A review of nanobody variants against UPF0102 protein FMG_0533

The target was UPF0102 protein FMG_0533, from Bacillota: MKMEKNRGKFAEDYACEYLTEKGYEIIDRNYSERIGELDIVCTYENFLVIVEVKARVDDKFGAPSDFVTSGKQDRIRKTTEIYIDKHDLYDYQPRFDVIEIYLDNFKLNHYIDAF

The starting nanobody (VHH) was: QVQLVETGGGLVQPGGSLRLSCTASGFTFSKFLMRWVRQAPGKGLEWLSGILPSSGSTTYADSVKGRFTISRDNAKNTLYLQMNSLQPDDTAVYFCAAADLESSGNYSGGDPLEYWGQGTQVTVSS

This is the structural model for those sequences.
């Protein structure tokens, strides 16, 4: 389940603007299939980069980075295969990133090749 | 040289309104995430709101949601905070801050580059 609609939208918009400033090209957002969904689909050099966005309300001590569960990783990978097939993106190397955004201080952590 | 100058603070009665402005120079304002933060007497910093440079998407802390409105005018290099229904608990020094999205992310060696204003006092009292 995504965060509250407003917070999730802001975090995704923030991630997209960050990625754009870093030279990524956003090609899709909130892509859905029956088996899963992709938050952000972008390209960077020869990579097709799938970015999962996580928004946090605070960054207090002891809060571990939540990894995307192995089940969600599998759904993301399978949904990405469908995306590649439908858009003929076979020339790209898939890459799966996570972006964490802290809503209290607006800090952003970008985990490249996270899974 | 980077400058952020807040104006519009002052004394206001409970229930009143104020509009803060933050005028920026020395950087490309339209490329920066802008935000408002306040510090009440004897307390730490409290984030209030942020606004993205391209989409204009906004977010608010629960303490001010529905009462405060952040906006920006990229042509004037100015950030605004409209504050309505002010109460004594809103008494604080209010700061604007700018974060460079190009230097953001943990792989650039730490926190994003930020610039801060000097702050403007808001006092809500009878």
């Amino acid at each position: 389940m995504k965060m509250e609609k407003n917070r999730g939208k802001f975090a995704e918009d923030y991630a997209c603007e960050y990625l754009t400033e870093k030279g990524y090209e956003i090609i899709d957002r909130n892509y859905s299939e029956r088996i899963g969904e992709l938050d952000i689909v972008c390209t960077y050099e020869n990579f097709l980069v799938i970015v999962e966005v996580k928004a946090r309300v605070d960054d207090k001590f002891g809060a571990p980075s939540d990894f995307v569960t192995s089940g969600k990783q599998d759904r993301i990978r399978k949904t990405t295969e469908i995306y590649i097939d439908k858009h003929d993106l076979y020339d790209y190397q898939p890459r799966f990133d996570v972006i964490e955004i802290y809503l209290d201080n607006f800090k952003l952590n970008h985990y490249i090749d996270a899974f | 040289q980077v400058q952020l100058v807040e104006t519009g603070g002052g004394l206001v009665q409970p229930g009143g309104s104020l509009r803060l402005s933050c005028t920026a120079s020395g950087f490309t304002f339209s490329k920066f995430l802008m935000r408002w933060v306040r510090q009440a007497p004897g307390k730490g910093l409290e984030w209030l709101s942020g606004i993205l440079p391209s989409s204009g998407s906004t977010t608010y802390a629960d303490s001010v949601k529905g009462r405060f409105t952040i906006s920006r005018d990229n042509a004037k290099n100015t950030l605004y905070l409209q504050m309505n229904s002010l109460q004594p608990d809103d008494t604080a020094v209010y700061f604007c801050a700018a974060a460079d999205l190009e230097s953001s992310g943990n792989y650039s060696g730490g926190d994003p580059l930020e610039y801060w204003g000097q702050g403007t006092q808001v006092t809500v009292s009878s």

The site combined a helical face of the target, including Arg7, Phe10, Asp13, Tyr14, Glu17 and Glu21, with a loop and strand running on from Leu103. In the starting design, the binder's CDR2 lay against the helix, CDR1 met target Tyr14 and Phe106, and CDR3 reached both helix and strand. Residues are numbered sequentially along each chain, without an antibody scheme. All structures and binding outcomes here were computed, and none was measured. Each variant was made from, and compared with, the best design so far, called the baseline.

By the model's reckoning, the Asp111Tyr variant was about as good a binder as the starting design. This CDR3 aspartate had only grazed target Lys107, whereas the tyrosine packed against both Asn105 and Lys107. Elsewhere, binder Tyr107 lost its packing on target His110, so gain and loss may have cancelled. The substitution was not kept.

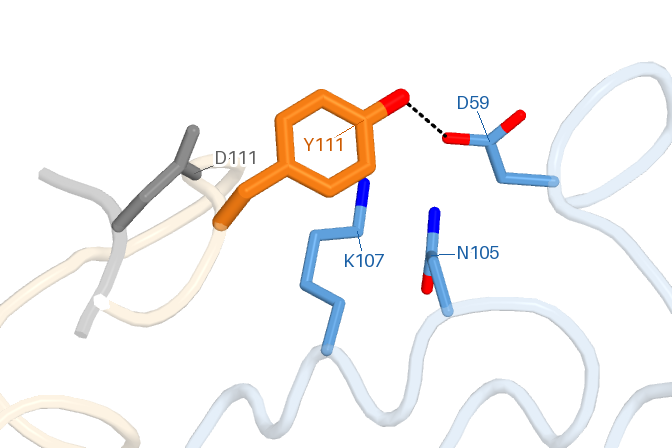
Asp111Tyr, with the old side chain in gray, the new one in orange and target Asp59, Asn105 and Lys107 in blue. Throughout, dashed lines are the polar contacts of just the one model drawn; only those that persist from model to model count as bonds in the text.

Asn106Arg was modeled next, and it appeared to leave binding essentially unaffected. In CDR3, the asparagine had hydrogen-bonded to the backbone of target His110. The arginine found no steady partner, and binder Tyr107 again came off His110, which suggests that these contacts contributed little. The baseline stayed as it was.

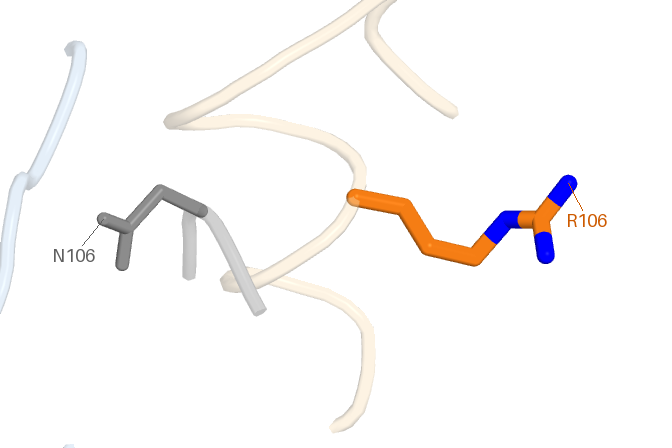
Asn106Arg, with the old binder laid onto the new pose and no target residue near enough to be drawn.

Ala99Val was predicted to make the nanobody a tighter binder than the baseline. The alanine, in CDR3, had made no lasting target contact, and the valine just reached target Tyr14 and Asn105. Binder Leu101 lost its packing on target Glu17, as did binder Tyr107 on His110. Such light new contacts hardly explain the gain, though a branched hydrophobic side chain may have filled space or steadied the loop. Val99 was carried forward.

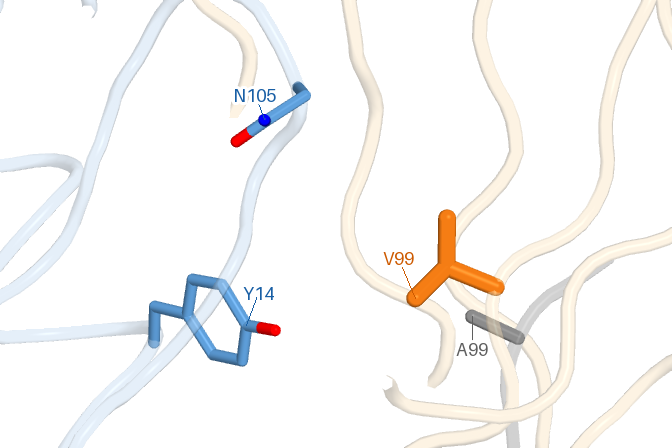
Ala99Val beside target Tyr14 and Asn105.

With Ser54Asp and Ser104Ala, the binder appeared in the model to hold the target less tightly. In CDR2, Asp54 retained the serine's packing and backbone hydrogen bond to target Glu17, but brought a negative charge close to that carboxylate. In CDR3, Ala104 still lay against target Tyr18 but gave up the serine's hydrogen bond to Tyr14. Charge repulsion is a plausible cause, although the substitutions were not tested separately. Neither was kept.

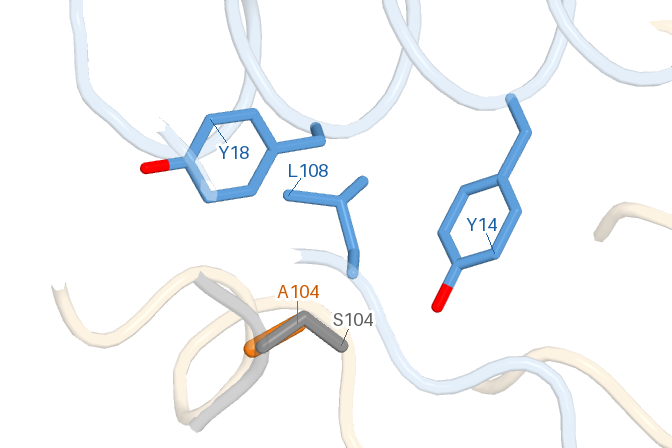
Ser104Ala with target Tyr14, Tyr18 and Leu108.

The predicted effect of Leu52Phe with Ser54Lys was to weaken binding greatly. Binder Leu52 had nestled among target Phe10, Asp13, Tyr14 and Glu17, with Ser54 alongside on Glu17. The variant could not be placed reliably on the target, so its contacts are unknown. Lysine might have been expected to suit an acidic neighbor, and one reading is that the rigid ring did not fit where leucine had. The pair was dropped.

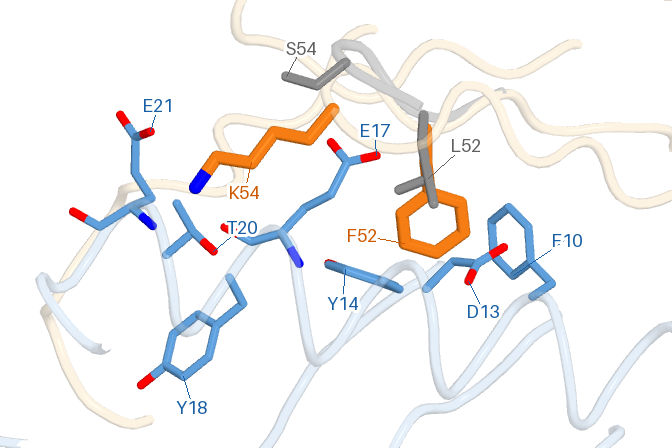
Leu52Phe and Ser54Lys laid onto the earlier design's pose, with target residues including Phe10, Asp13, Tyr14 and Glu17.

Leu33Phe and Ser57Tyr, when placed in the baseline, seemed from the prediction to be highly unfavorable to binding. Leu33 in CDR1 had rested against target Tyr14 and Phe106, while Ser57 in CDR2 had hydrogen-bonded to target Asp13. No trustworthy arrangement of the complex emerged. Either aromatic ring could have crowded a close-fitting surface, and tyrosine would hold its hydroxyl much farther out than serine did. The baseline was retained.

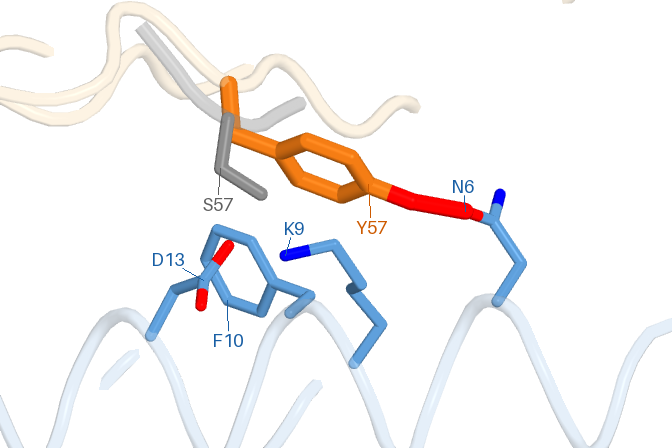
Ser57Tyr with target Asn6, Lys9, Phe10 and Asp13.

The model judged the variant carrying Leu33Met and Tyr107Ala a stronger binder than the baseline. Met33 met the same target residues as the leucine, Tyr14 and Phe106. In CDR3, Tyr107 had by then been lying against target Asn109, and the alanine merely brushed His110. Flexible, unbranched methionine may have settled better against the two rings, or losing the tyrosine may have eased the fit of CDR3; the contacts do not decide between these. Both substitutions were carried forward.

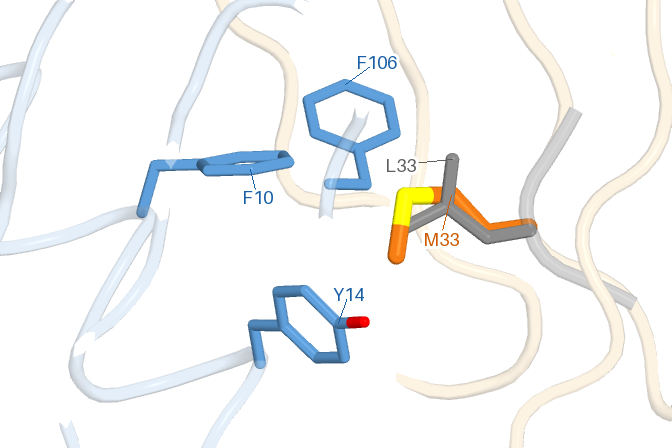
Leu33Met with target Phe10, Tyr14 and Phe106.

When Met33Trp and Ser54Thr were modeled together, they appeared to impair binding severely. Trp33 still contacted target Tyr14 and Phe106, and Thr54 preserved the packing and backbone hydrogen bond to Glu17. However, a main-chain hydrogen bond between binder Gly105 and target Leu108 disappeared. The bulky indole may have displaced CDR3 from the strand, though a contribution from threonine cannot be excluded. Neither substitution was kept.

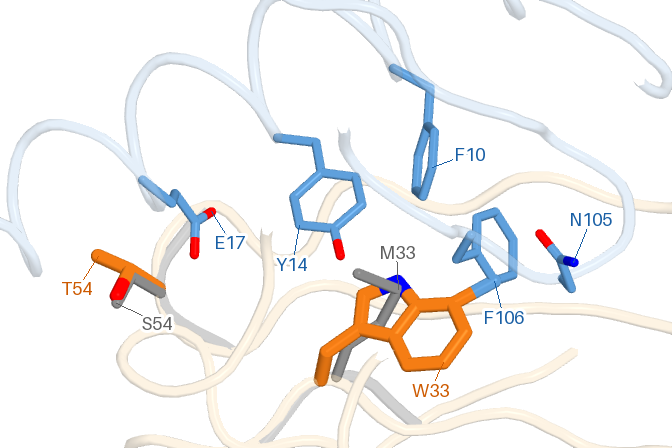
Met33Trp and Ser54Thr with target Phe10, Tyr14, Glu17, Asn105 and Phe106.

Glu102Ala with Ser104Val, both in CDR3, likely made for a tighter binder, according to the prediction. Glu102 had made a backbone hydrogen bond to target Lys22 but held its charge near target Glu21. Alanine lost that bond and removed the like-charge pairing while still packing on Glu21. Val104 stayed on target Tyr18 and traded the serine's hydrogen bond to Tyr14 for contact with Leu108. Relief of repulsion and added hydrophobic packing could each have helped, and the bond to Tyr14 was apparently dispensable. This variant became the baseline.

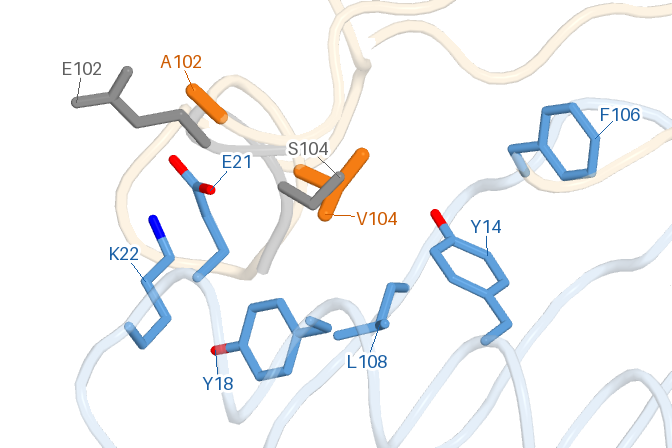
Ser104Val and Glu102Ala with target Tyr14, Tyr18, Glu21, Lys22, Phe106 and Leu108.

With Gly105Tyr and Pro112Met, the nanobody was predicted to bind far less tightly. Both original CDR3 residues had touched the target only lightly. Tyr105 skimmed target Lys22 and Leu108, while Met112 packed against Phe106 and Lys107. New backbone hydrogen bonds joined binder Val104 to target Lys22 and binder Gly109 to target Lys107. Against that, binder Tyr60 lost its backbone bond to target Arg7, and binder Val99 and Leu101 came off Phe106 and Tyr18, respectively. Replacing glycine and proline may have reshaped the loop at the expense of more useful contacts. The pair was dropped.

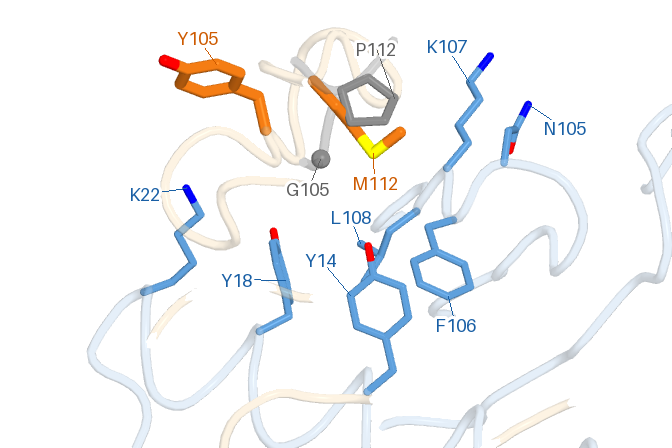
Pro112Met and Gly105Tyr with target residues including Tyr18, Lys22, Phe106, Lys107 and Leu108.

As the model had it, the variant with Ser54His and Thr58Met bound about as well as the baseline. His54 kept the serine's packing and backbone hydrogen bond to target Glu17, so there seemed to be room for a larger side chain. Also in CDR2, Thr58 had grazed target Asn6 and Phe10, and methionine grazed only Phe10, consistent with a peripheral position. Neither was adopted.

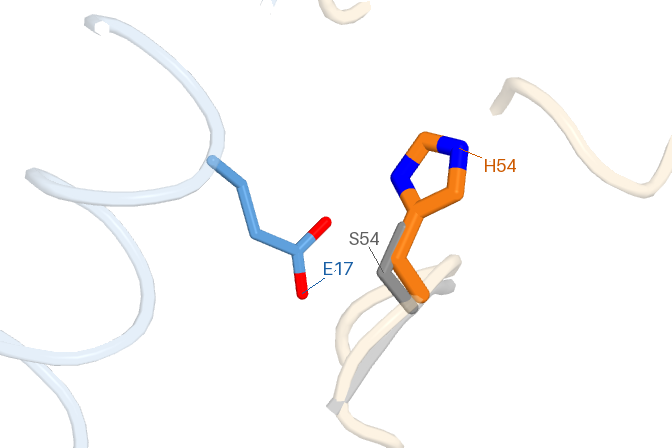
Ser54His beside target Glu17.

Modeling Leu52Tyr with Ser54Glu suggested that they sharply impaired binding. The leucine's packing across the helix and the serine's contact with target Glu17 gave way to a complex too uncertain to interpret. Once more, an aromatic residue at binder position 52 accompanied a large loss, which points to crowding, but Glu54 could also have been repelled by target Glu17. The baseline was unchanged.

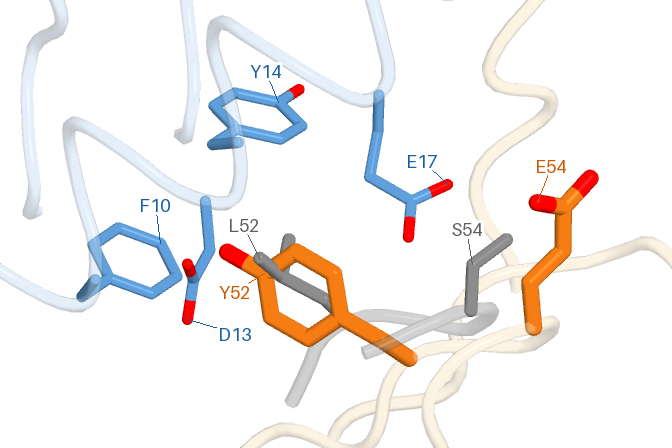
Leu52Tyr and Ser54Glu with target Phe10, Asp13, Tyr14 and Glu17.

What Ser54Gly did to predicted binding was leave it much as it was. Glycine gave up the serine's packing against target Glu17 but maintained the backbone hydrogen bond. Because this substitution came alone, it gave the clearest sign that the serine side chain added little. It was not carried forward.

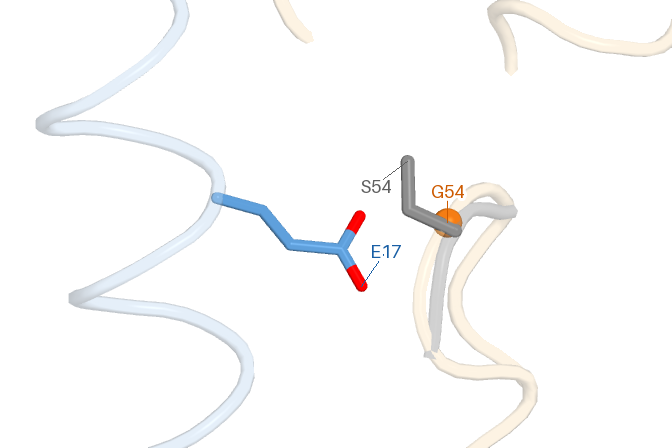
Ser54Gly beside target Glu17.

Placed in the baseline, Arg35Ser and Gly105Tyr seemed unfavorable to binding in the model. Arg35 in CDR1 had hydrogen-bonded to the backbone of target Asp104 and lain along Asn105 and Phe106; the short serine kept only Phe106. Tyr105 packed against target Tyr18 and His110, where glycine had only brushed Tyr18 and Leu108, and binder Pro112 gained packing on target Lys107. The lost reach of arginine may explain the result, but both variants containing Tyr105 fared poorly, so the cause remains open. Neither substitution was kept.

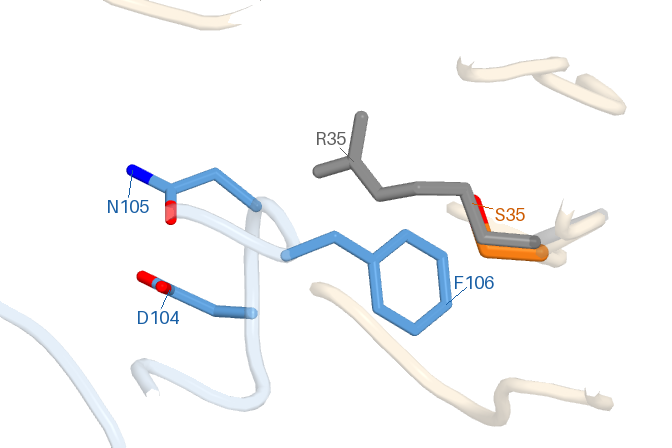
Arg35Ser with target Asp104, Asn105 and Phe106.

Pro112His was computed to make the binder neither appreciably tighter nor looser. The CDR3 proline's glancing contacts with target Asn105, Phe106 and Lys107 were replaced by a hydrogen bond to the Asn105 backbone, apparently an even exchange. Proline thus did not seem essential here, but the baseline was retained.

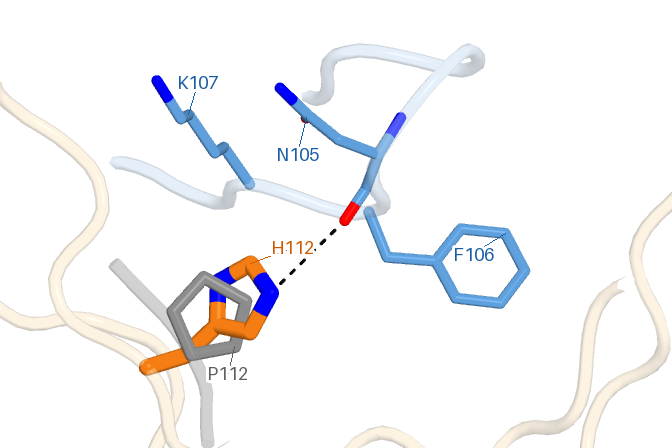
Pro112His with target Asn105, Phe106 and Lys107.

The best design overall carried Leu33Met, Ala99Val, Glu102Ala, Ser104Val and Tyr107Ala. It was predicted to bind far better than the start, with a confidently modeled interface, and its sequence was: QVQLVETGGGLVQPGGSLRLSCTASGFTFSKFMMRWVRQAPGKGLEWLSGILPSSGSTTYADSVKGRFTISRDNAKNTLYLQMNSLQPDDTAVYFCAAVDLASVGNASGGDPLEYWGQGTQVTVSS

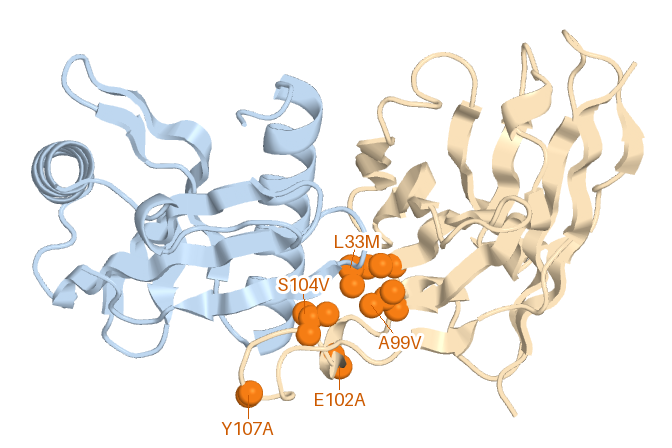
The whole final complex, with the target in pale blue, the binder in pale orange and side chains that differ from the start as orange spheres.

Taken together, the predictions favored moderately sized hydrophobic side chains against this target's aromatic surface. In the final design, binder Met33 lay on target Tyr14 and Phe106, Leu52 on Phe10 and Tyr14, Val99 on Phe106, Leu101 on Tyr14 and Tyr18, and Val104 on Tyr18 and Leu108. Of the retained substitutions, only Ala99Val was tested alone. Polar contacts surrounded this core: binder Arg35 bonded to the backbone of target Asp104, Ser55 to Glu17 and Ser57 to Asp13, while binder Asp62 formed a salt bridge with target Arg7. Their individual contributions were not isolated.

The predictions also favored keeping acidic side chains away from target Glu17 and Glu21, with alanine at binder position 102 and serine, glycine or histidine at 54. They disfavored variants with aromatic residues at binder positions 33, 52, 57 or 105, or with serine at 35, though all of that evidence came from paired substitutions. Single changes at binder positions 106, 111 and 112 made little difference to predicted binding, even when they added a contact.